The target is a fimbrial protein, or possibly one domain of it. The binding site lies mainly along its strands, with some neighbouring loops and helices.

Target sequence: IVNSALKTSLNADAITIVSPSCTILGGKNMNVDIGTIKRADLKGVGTWAGGTPFDIKLECSGGVSVSGYANINTSFSGTLATNTSANQGVLLNEKTGNSAAKGVGVQVIKDNTPLEFNKKYNIGTLQNQETRYITLPLHARFYQYAPTTSTGEVESHLVFNLTYD

Starting binder, an 88-residue minibinder: MPLSDDEIRGRVRVYPRPSPESLLNIYERALAAGLSLEEARRIVQAEHAQFYGPDEEEEDPFGDDENDQAFERAQNEIARRYLERLLQ

In silico complex, binder last:
Amino acid sequence: IVNSALKTSLNADAITIVSPSCTILGGKNMNVDIGTIKRADLKGVGTWAGGTPFDIKLECSGGVSVSGYANINTSFSGTLATNTSANQGVLLNEKTGNSAAKGVGVQVIKDNTPLEFNKKYNIGTLQNQETRYITLPLHARFYQYAPTTSTGEVESHLVFNLTYD
Amino acid sequence: MPLSDDEIRGRVRVYPRPSPESLLNIYERALAAGLSLEEARRIVQAEHAQFYGPDEEEEDPFGDDENDQAFERAQNEIARRYLERLLQ
Repeated sequence: IVNSALKTSLNADAITIVSPSCTILGGKNMNVDIGTIKRADLKGVGTWAGGTPFDIKLECSGGVSVSGYANINTSFSGTLATNTSANQGVLLNEKTGNSAAKGVGVQVIKDNTPLEFNKKYNIGTLQNQETRYITLPLHARFYQYAPTTSTGEVESHLVFNLTYD
Repeated sequence: MPLSDDEIRGRVRVYPRPSPESLLNIYERALAAGLSLEEARRIVQAEHAQFYGPDEEEEDPFGDDENDQAFERAQNEIARRYLERLLQ
């Protein structure tokens, strides 16, 4: 036993308490229907139309740490829409073929501001052995990233990650 | 249900993924708490499995091979950083 008397580290249940962890409520993947707009609602590069709110809901459990607590952080990634920067929150349309809309993707909004990809967001803290429910309210909307657009289908992919420190 | 010829319709698919940084943080905290390498690896494996366990009703656009490769990269990075600390 290296330091196990303090942590009961040879006990599998004690090991699972050492690090905080979160579980996504409602399944591992989610589909958010943004709805339908008229192409004419897009008024030029850099403009948006339509949109829907959505939530990522987490059940988080604290671990065991020397400080007695841990921060919960999230970051987001995805394929950026052409000619946009990571701080604009715009995802490329992954739909291909004749049915795919052109020149339009999906912008994600967090806290009334475009989501910045690859940025660490603190979303809460956990005391040792605490259970917390955390909701991340987001908004998704159509965003025109090219001077010309066409009608059709849009499908974008958003990846989020959790870290604890 | 059919899309009119003047319309745009869309969705976003949201995927959780533990990052290599997340797995490294978990591993390093376990070691700082005095756990052995083997115990720390089990904790990292449990965290990875939490995101990539069975889900027969959903698509994963990255595939199981991509997820396994990300996990393997994280494990290799953890081992590398641990050895660097030992050699200081």

All structures and binding effects here are inferred by computation, not observed. Each trial edits the parent, the best design so far.

## Trial 1: Strand and loop

Q: Is E7->V + R9->Q + S19->I predicted to gain or lose affinity compared with the parent?

A: It loses predicted affinity. The binder's strand keeps its backbone bonds, but E7 and R9 give up salt bridges to the target's K38 and E153, and loop position 19 leaves the target's N161. Lost charge pairing is a plausible cause, though no edit is isolated.

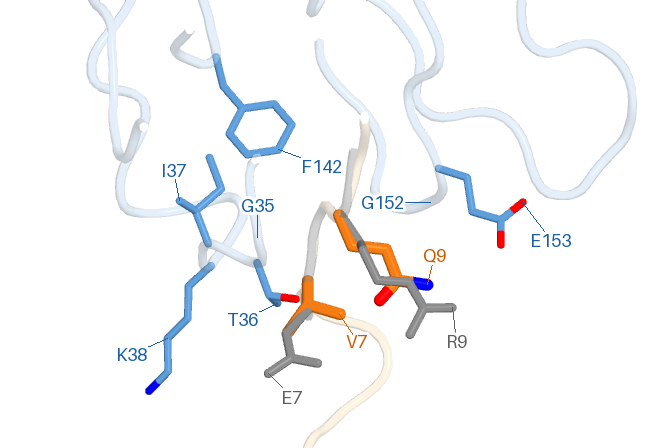
R9->Q and E7->V near the target's T36, K38 and E153, with old side chains gray, new ones orange and target residues blue. Throughout, dashed lines are the polar contacts of just the one model drawn; some don't hold up in repeat predictions, and the text doesn't count them.

## Trial 2: The first helix

Q: What is your verdict on A30->V: a help, a hindrance, or neither?

A: A help to predicted binding, and it becomes the parent. Alanine only grazes the target's V18, whereas the larger valine packs against the target's I15. That added hydrophobic contact may account for the gain in this setting.

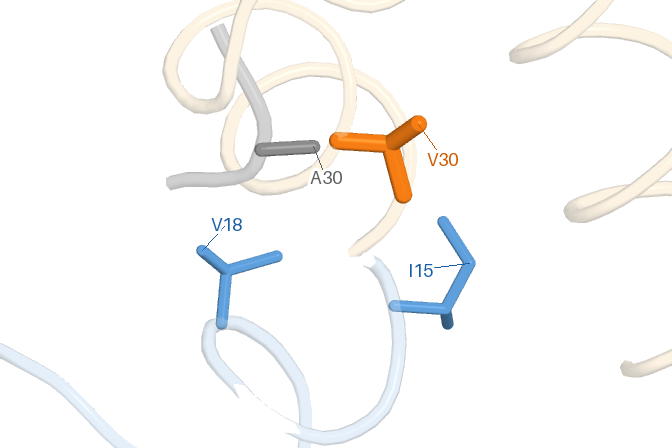
A30->V beside the target's I15 and V18.

## Trial 3: Glycine and proline

Q: Does G10->A + P16->V leave the target bound more firmly in the prediction?

A: No, less firmly. The binder's new A10 meets the target's I34, F142 and V154, and its V16 adds a backbone bond to the target's K28, which proline cannot donate. However, binder I8 loses packing on the target's I37 and A101, and binder V12 shifts away from the target's V32, perhaps offsetting those additions.

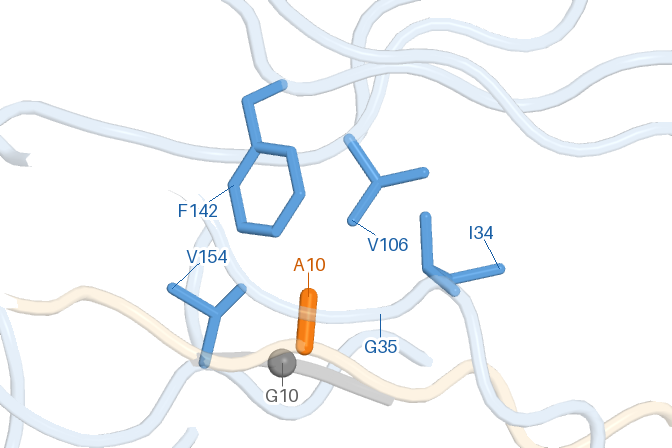
G10->A among the target's I34, F142 and V154.

## Trial 4: Along the strand

Q: Should we expect G10->A + P16->V + P18->I to gain or lose affinity?

A: It gains predicted affinity and is carried forward. Only P18->I separates it from trial 3, so that edit makes the difference. Proline has no lasting target contact, while isoleucine suits a strand and rests against the target's aromatic Y164, probably securing the strand's end.

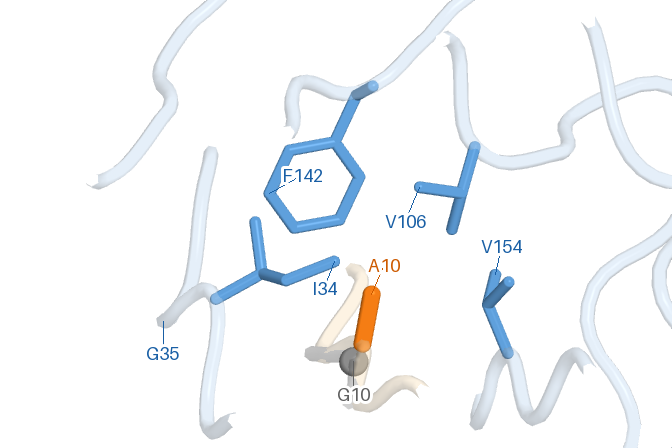
G10->A with the target's I34, V106, F142 and V154.

## Trial 5: Positions 18 and 53

Q: Is I18->A + G53->L expected to help, hinder, or neither?

A: A major hindrance in the prediction. Shrinking binder I18 removes its packing on the target's Y164, and binder R17 loses its backbone bond to the target's L162. In the loop, leucine presses against the target's K28, which glycine only brushes. The result fits a role for I18, but the loop edit may share the blame.

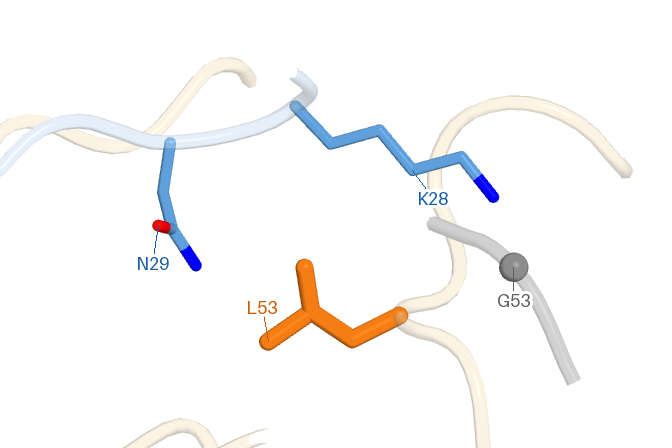
G53->L beside the target's K28 and N29.

## Trial 6: The start of a helix

Q: Is the target modelled as more firmly bound after P20->L?

A: No, less firmly. Neither side chain holds a target contact, so the effect looks indirect. Proline often suits the start of a helix, and without it the binder's I26 and E47 slip off the target's I15.

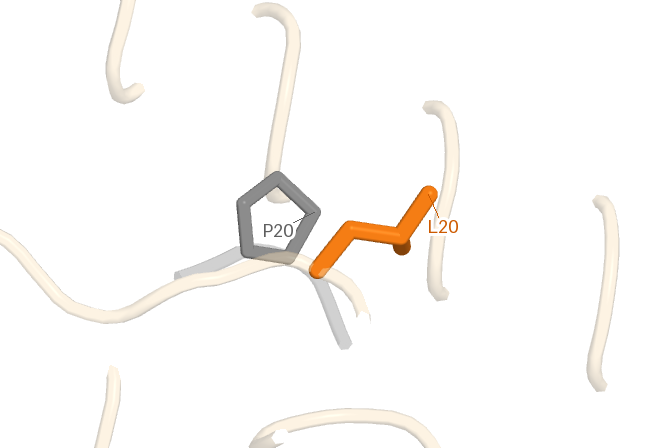
P20->L, with no target residue near enough to draw.

## Trial 7: A strand aromatic

Q: Does Y15->I gain or lose computed affinity?

A: It loses computed affinity. The binder's tyrosine lies across the target's N29, H157 and V159. Isoleucine keeps the backbone bonds but none of that packing, suggesting that this surface needs a broad ring.

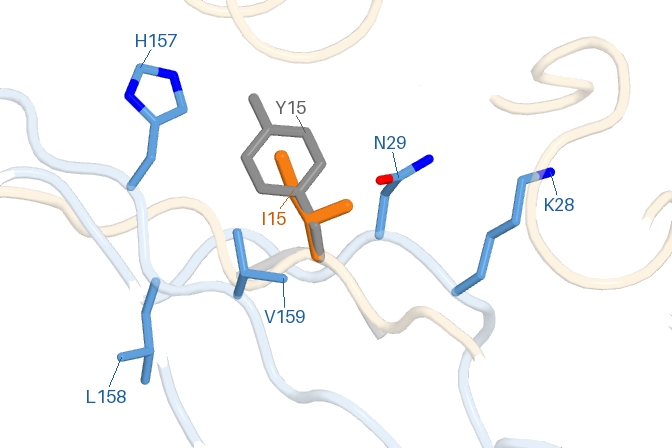
Y15->I near the target's N29, H157 and V159.

## Trial 8: Two helices

Q: How would you judge R29->E + F71->L: help, hindrance, or neither?

A: A large predicted hindrance. Binder R29 packs against the target's S19, which the shorter, oppositely charged glutamate scarcely reaches. In the binder's third helix, leucine loses the contact that F71 makes with the target's H157 and V159. Either loss could matter.

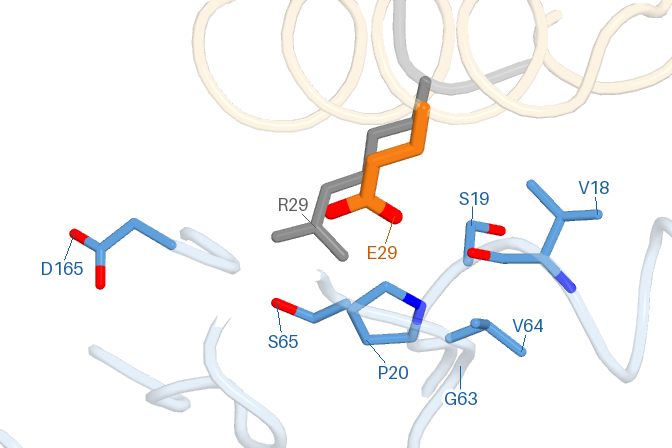
R29->E near the target's V18, S19 and V64.

## Trial 9: Position 29 alone

Q: Would R29->H be expected to hold the target more firmly?

A: No, far less firmly in the prediction. Histidine retains contact with the target's S19 and adds its P20 and S65, so local packing does not explain the drop. The binder's I26 and I43 both leave the target's I15, hinting that arginine helps position the helices.

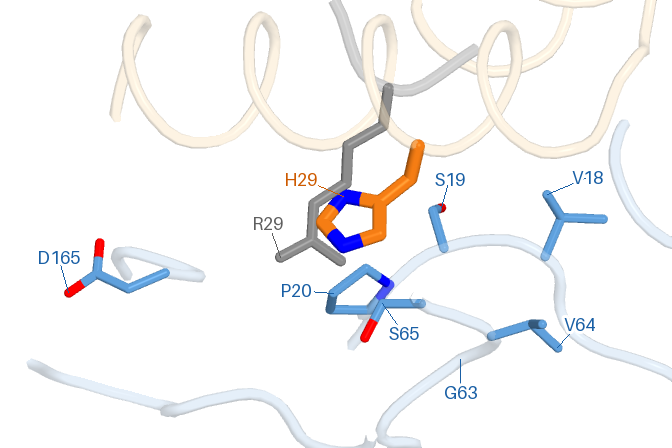
R29->H beside the target's S19, P20 and S65.

## Trial 10: Three helical positions

Q: Is E39->Q + I43->V + Q75->Y predicted to gain or lose affinity?

A: It loses predicted affinity. In the binder's second helix, Q39 newly reaches the target's I15, and V43 keeps that same partner while trading the target's A14 for T16. In the third helix, position 75 loses a faint touch on the target's V159. These mixed changes point to no single cause.

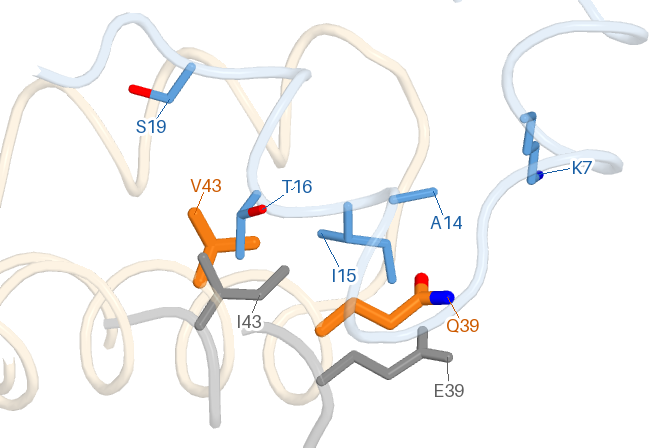
I43->V and E39->Q near the target's A14, I15 and T16.

## Trial 11: Position 9 alone

Q: What is the verdict on R9->N: help, hindrance, or neither?

A: A hindrance to predicted binding. Like glutamine in trial 1, asparagine keeps the backbone bonds and touches the target's T36, but cannot form a salt bridge with the target's E153. A long, positive side chain appears preferable here.

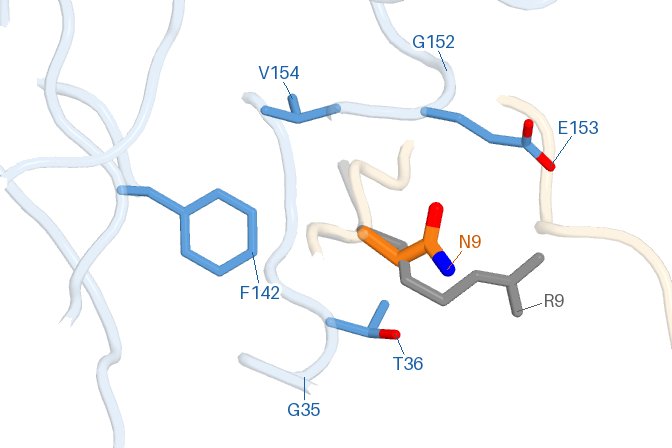
R9->N near the target's T36 and E153.

## Trial 12: Two alanines

Q: Does V30->A + I78->A leave the target more firmly bound in the model?

A: Yes, more firmly, and this is the new parent. Binder position 30 goes from packing on the target's V18 to skimming it, and position 78 has no stable target contact before or after. The contacts do not explain the gain. Since the pair reverses trial 2, valine's benefit may depend on context, or I78->A may outweigh its loss.

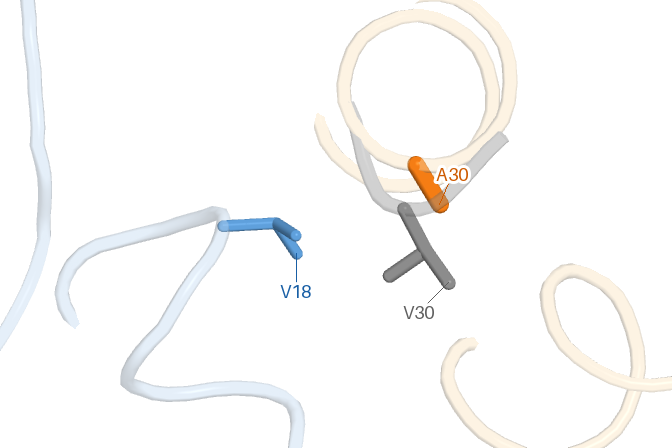
V30->A beside the target's V18.

## Trial 13: Larger side chains

Q: Does V12->M + V14->I + E72->Y gain or lose modelled affinity?

A: It loses modelled affinity. The binder's M12 trades the target's I34, V106 and S156 for other, hydrophobic partners including F54 and L91, and binder I14 adds the target's V32 and F54. Meanwhile, binder position 72 loses its hydrogen bond to the target's N29. Crowding or that lost bond could be responsible.

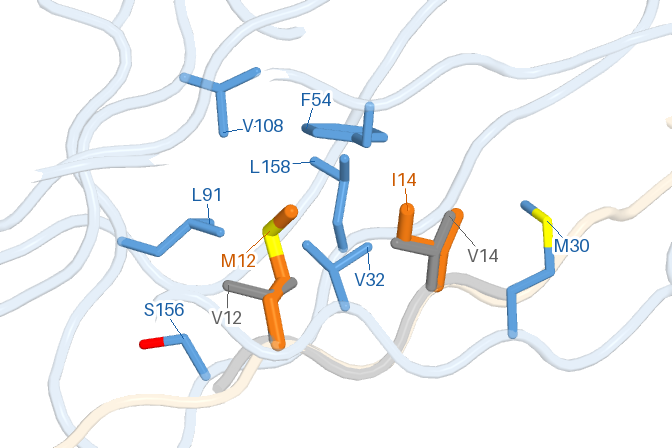
V12->M and V14->I among the target's M30, V32, F54 and L158.

## Trial 14: Polar contacts

Q: Would you call R17->L + S19->Q + E47->I a help, a hindrance, or neither?

A: A severe hindrance in the prediction, and the binder shifts on the target. Each edit removes hydrogen bonds: binder R17's to the target's K28 backbone and N29, binder S19's to the target's T163, and binder E47's to the target's S21 and Y164. Together these bonds may hold the binder in place.

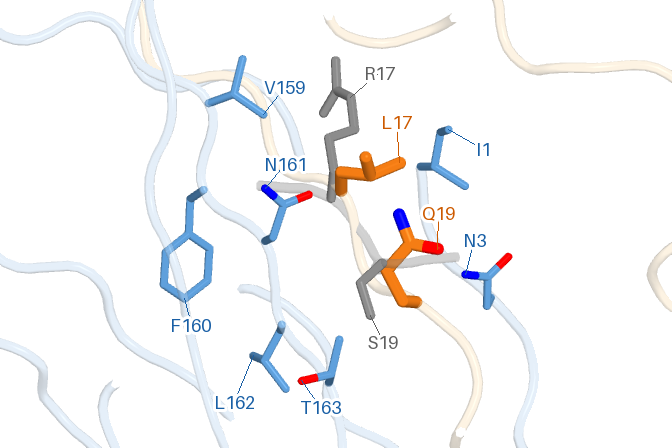
R17->L and S19->Q near the target's N161, L162 and T163.

## Trial 15: Positions 17 and 62

Q: Is R17->D + F62->Q predicted to bind the target more firmly?

A: No, less firmly. Aspartate keeps the strand pairing but, like leucine, loses arginine's hydrogen bonds to the target's K28 and N29. The binder's loop also loses F62's packing on the target's N31. Arginine's reach probably matters, although it is never tested alone.

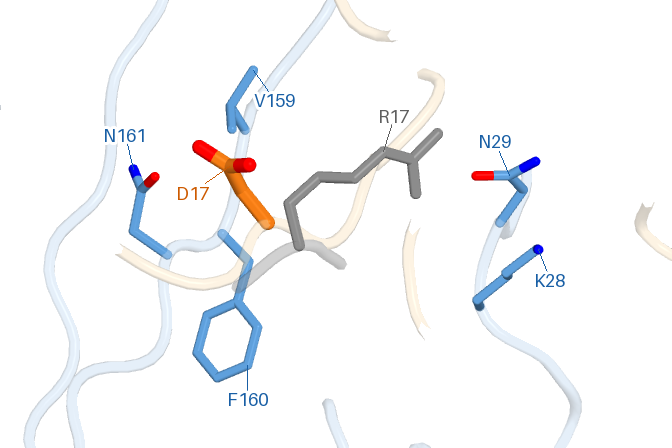
R17->D near the target's K28, N29 and V159.

## Trial 16: Position 10 alone

Q: Should A10->G gain or lose predicted affinity?

A: Neither; predicted affinity is about the same, and the parent stays. Glycine gives up packing on the target's I34, F142 and V154, while binder I8 regains the target's I37 and A101, and binder V12 regains the target's V32. The two arrangements seem roughly equivalent.

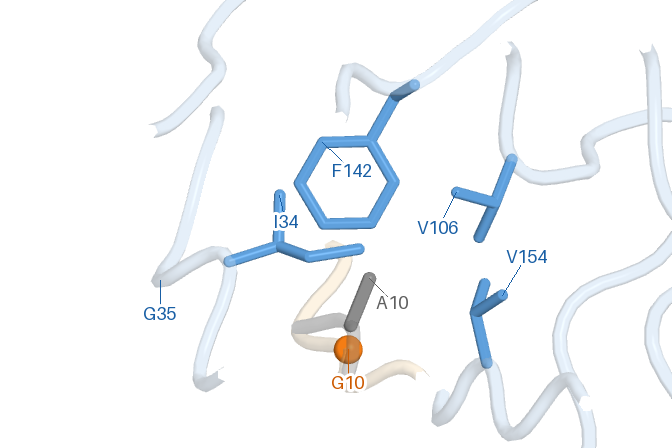
A10->G among the target's I34, F142 and V154.

## Trial 17: A helix aromatic

Q: Is F51->T a help, a hindrance, or neither?

A: A large hindrance to predicted binding. The binder's phenylalanine sits against the target's hydrophobic I24 and L162, which the small, polar threonine hardly reaches. Binder I18 also leaves the target's Y164, suggesting that the ring supports a wider cluster.

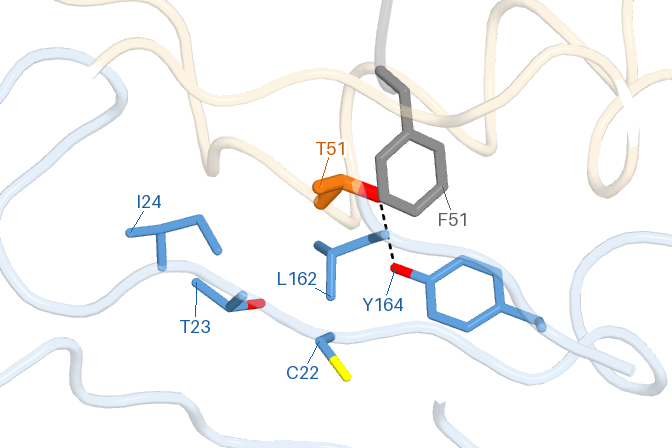
F51->T near the target's I24, L162 and Y164, with the old binder laid onto the new pose.

## Trial 18: Strand and helix

Q: Does A10->W + R11->S + I43->L give a firmer predicted hold on the target?

A: No, a less firm one. Tryptophan extends binder position 10's packing to the target's G105, V106 and S156. But serine loses binder R11's salt bridge to the target's E155, and leucine loses binder I43's contact with the target's A14. The extra bulk either fails to compensate or adds strain.

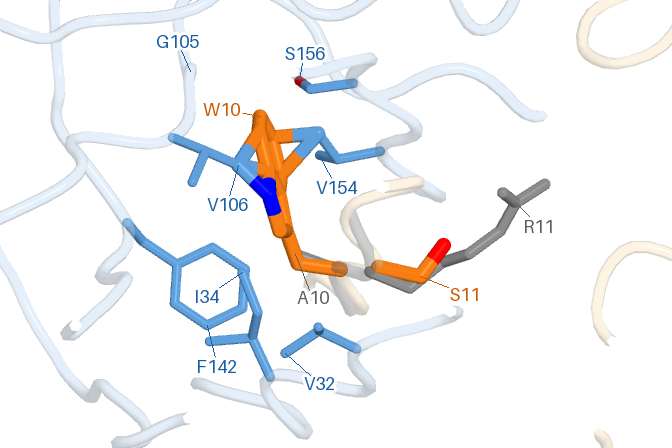
A10->W and R11->S near the target's I34, V106, F142 and V154.

## What the target wants

The best design comes from trial 12. It differs from the start by G10->A + P16->V + P18->I + I78->A, and is predicted to bind far better.

Final sequence: MPLSDDEIRARVRVYVRISPESLLNIYERALAAGLSLEEARRIVQAEHAQFYGPDEEEEDPFGDDENDQAFERAQNEAARRYLERLLQ

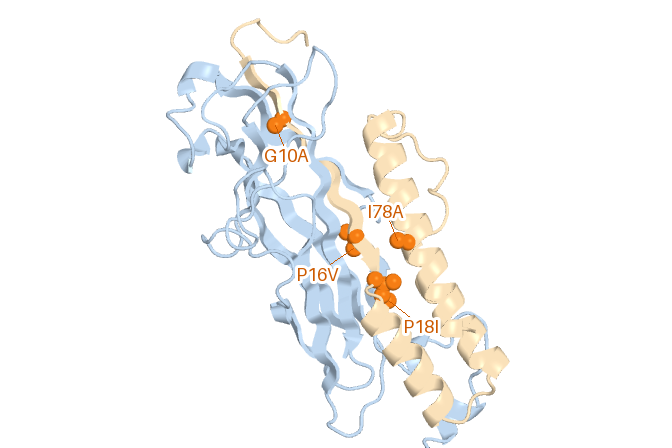
The final complex, with the target pale blue, the binder pale orange and side chains changed from the start as orange spheres.

The predictions favor a binder strand, positions 7 to 18, paired by backbone bonds with the target on both sides. Its I8, V12, V14 and V16 supply hydrophobic packing, and position 10 accepts glycine or alanine. The clearest gain on this strand comes from isoleucine at 18, against the target's Y164.

They also favor aromatic rings at binder positions 15, across the target's N29, H157 and V159, and 51, against the target's I24 and L162. Binder R9 is best kept opposite the target's E153, and binder P20 and R29 seem to matter indirectly. Grouped edits give weaker support for keeping the binder's E7 and R11 salt bridges, its R17, S19 and E47 hydrogen bonds, and its F71 ring.

The changes to avoid, by these predictions, are shrinking the rings, stripping charged or polar partners, and adding bulk merely to touch more of the target.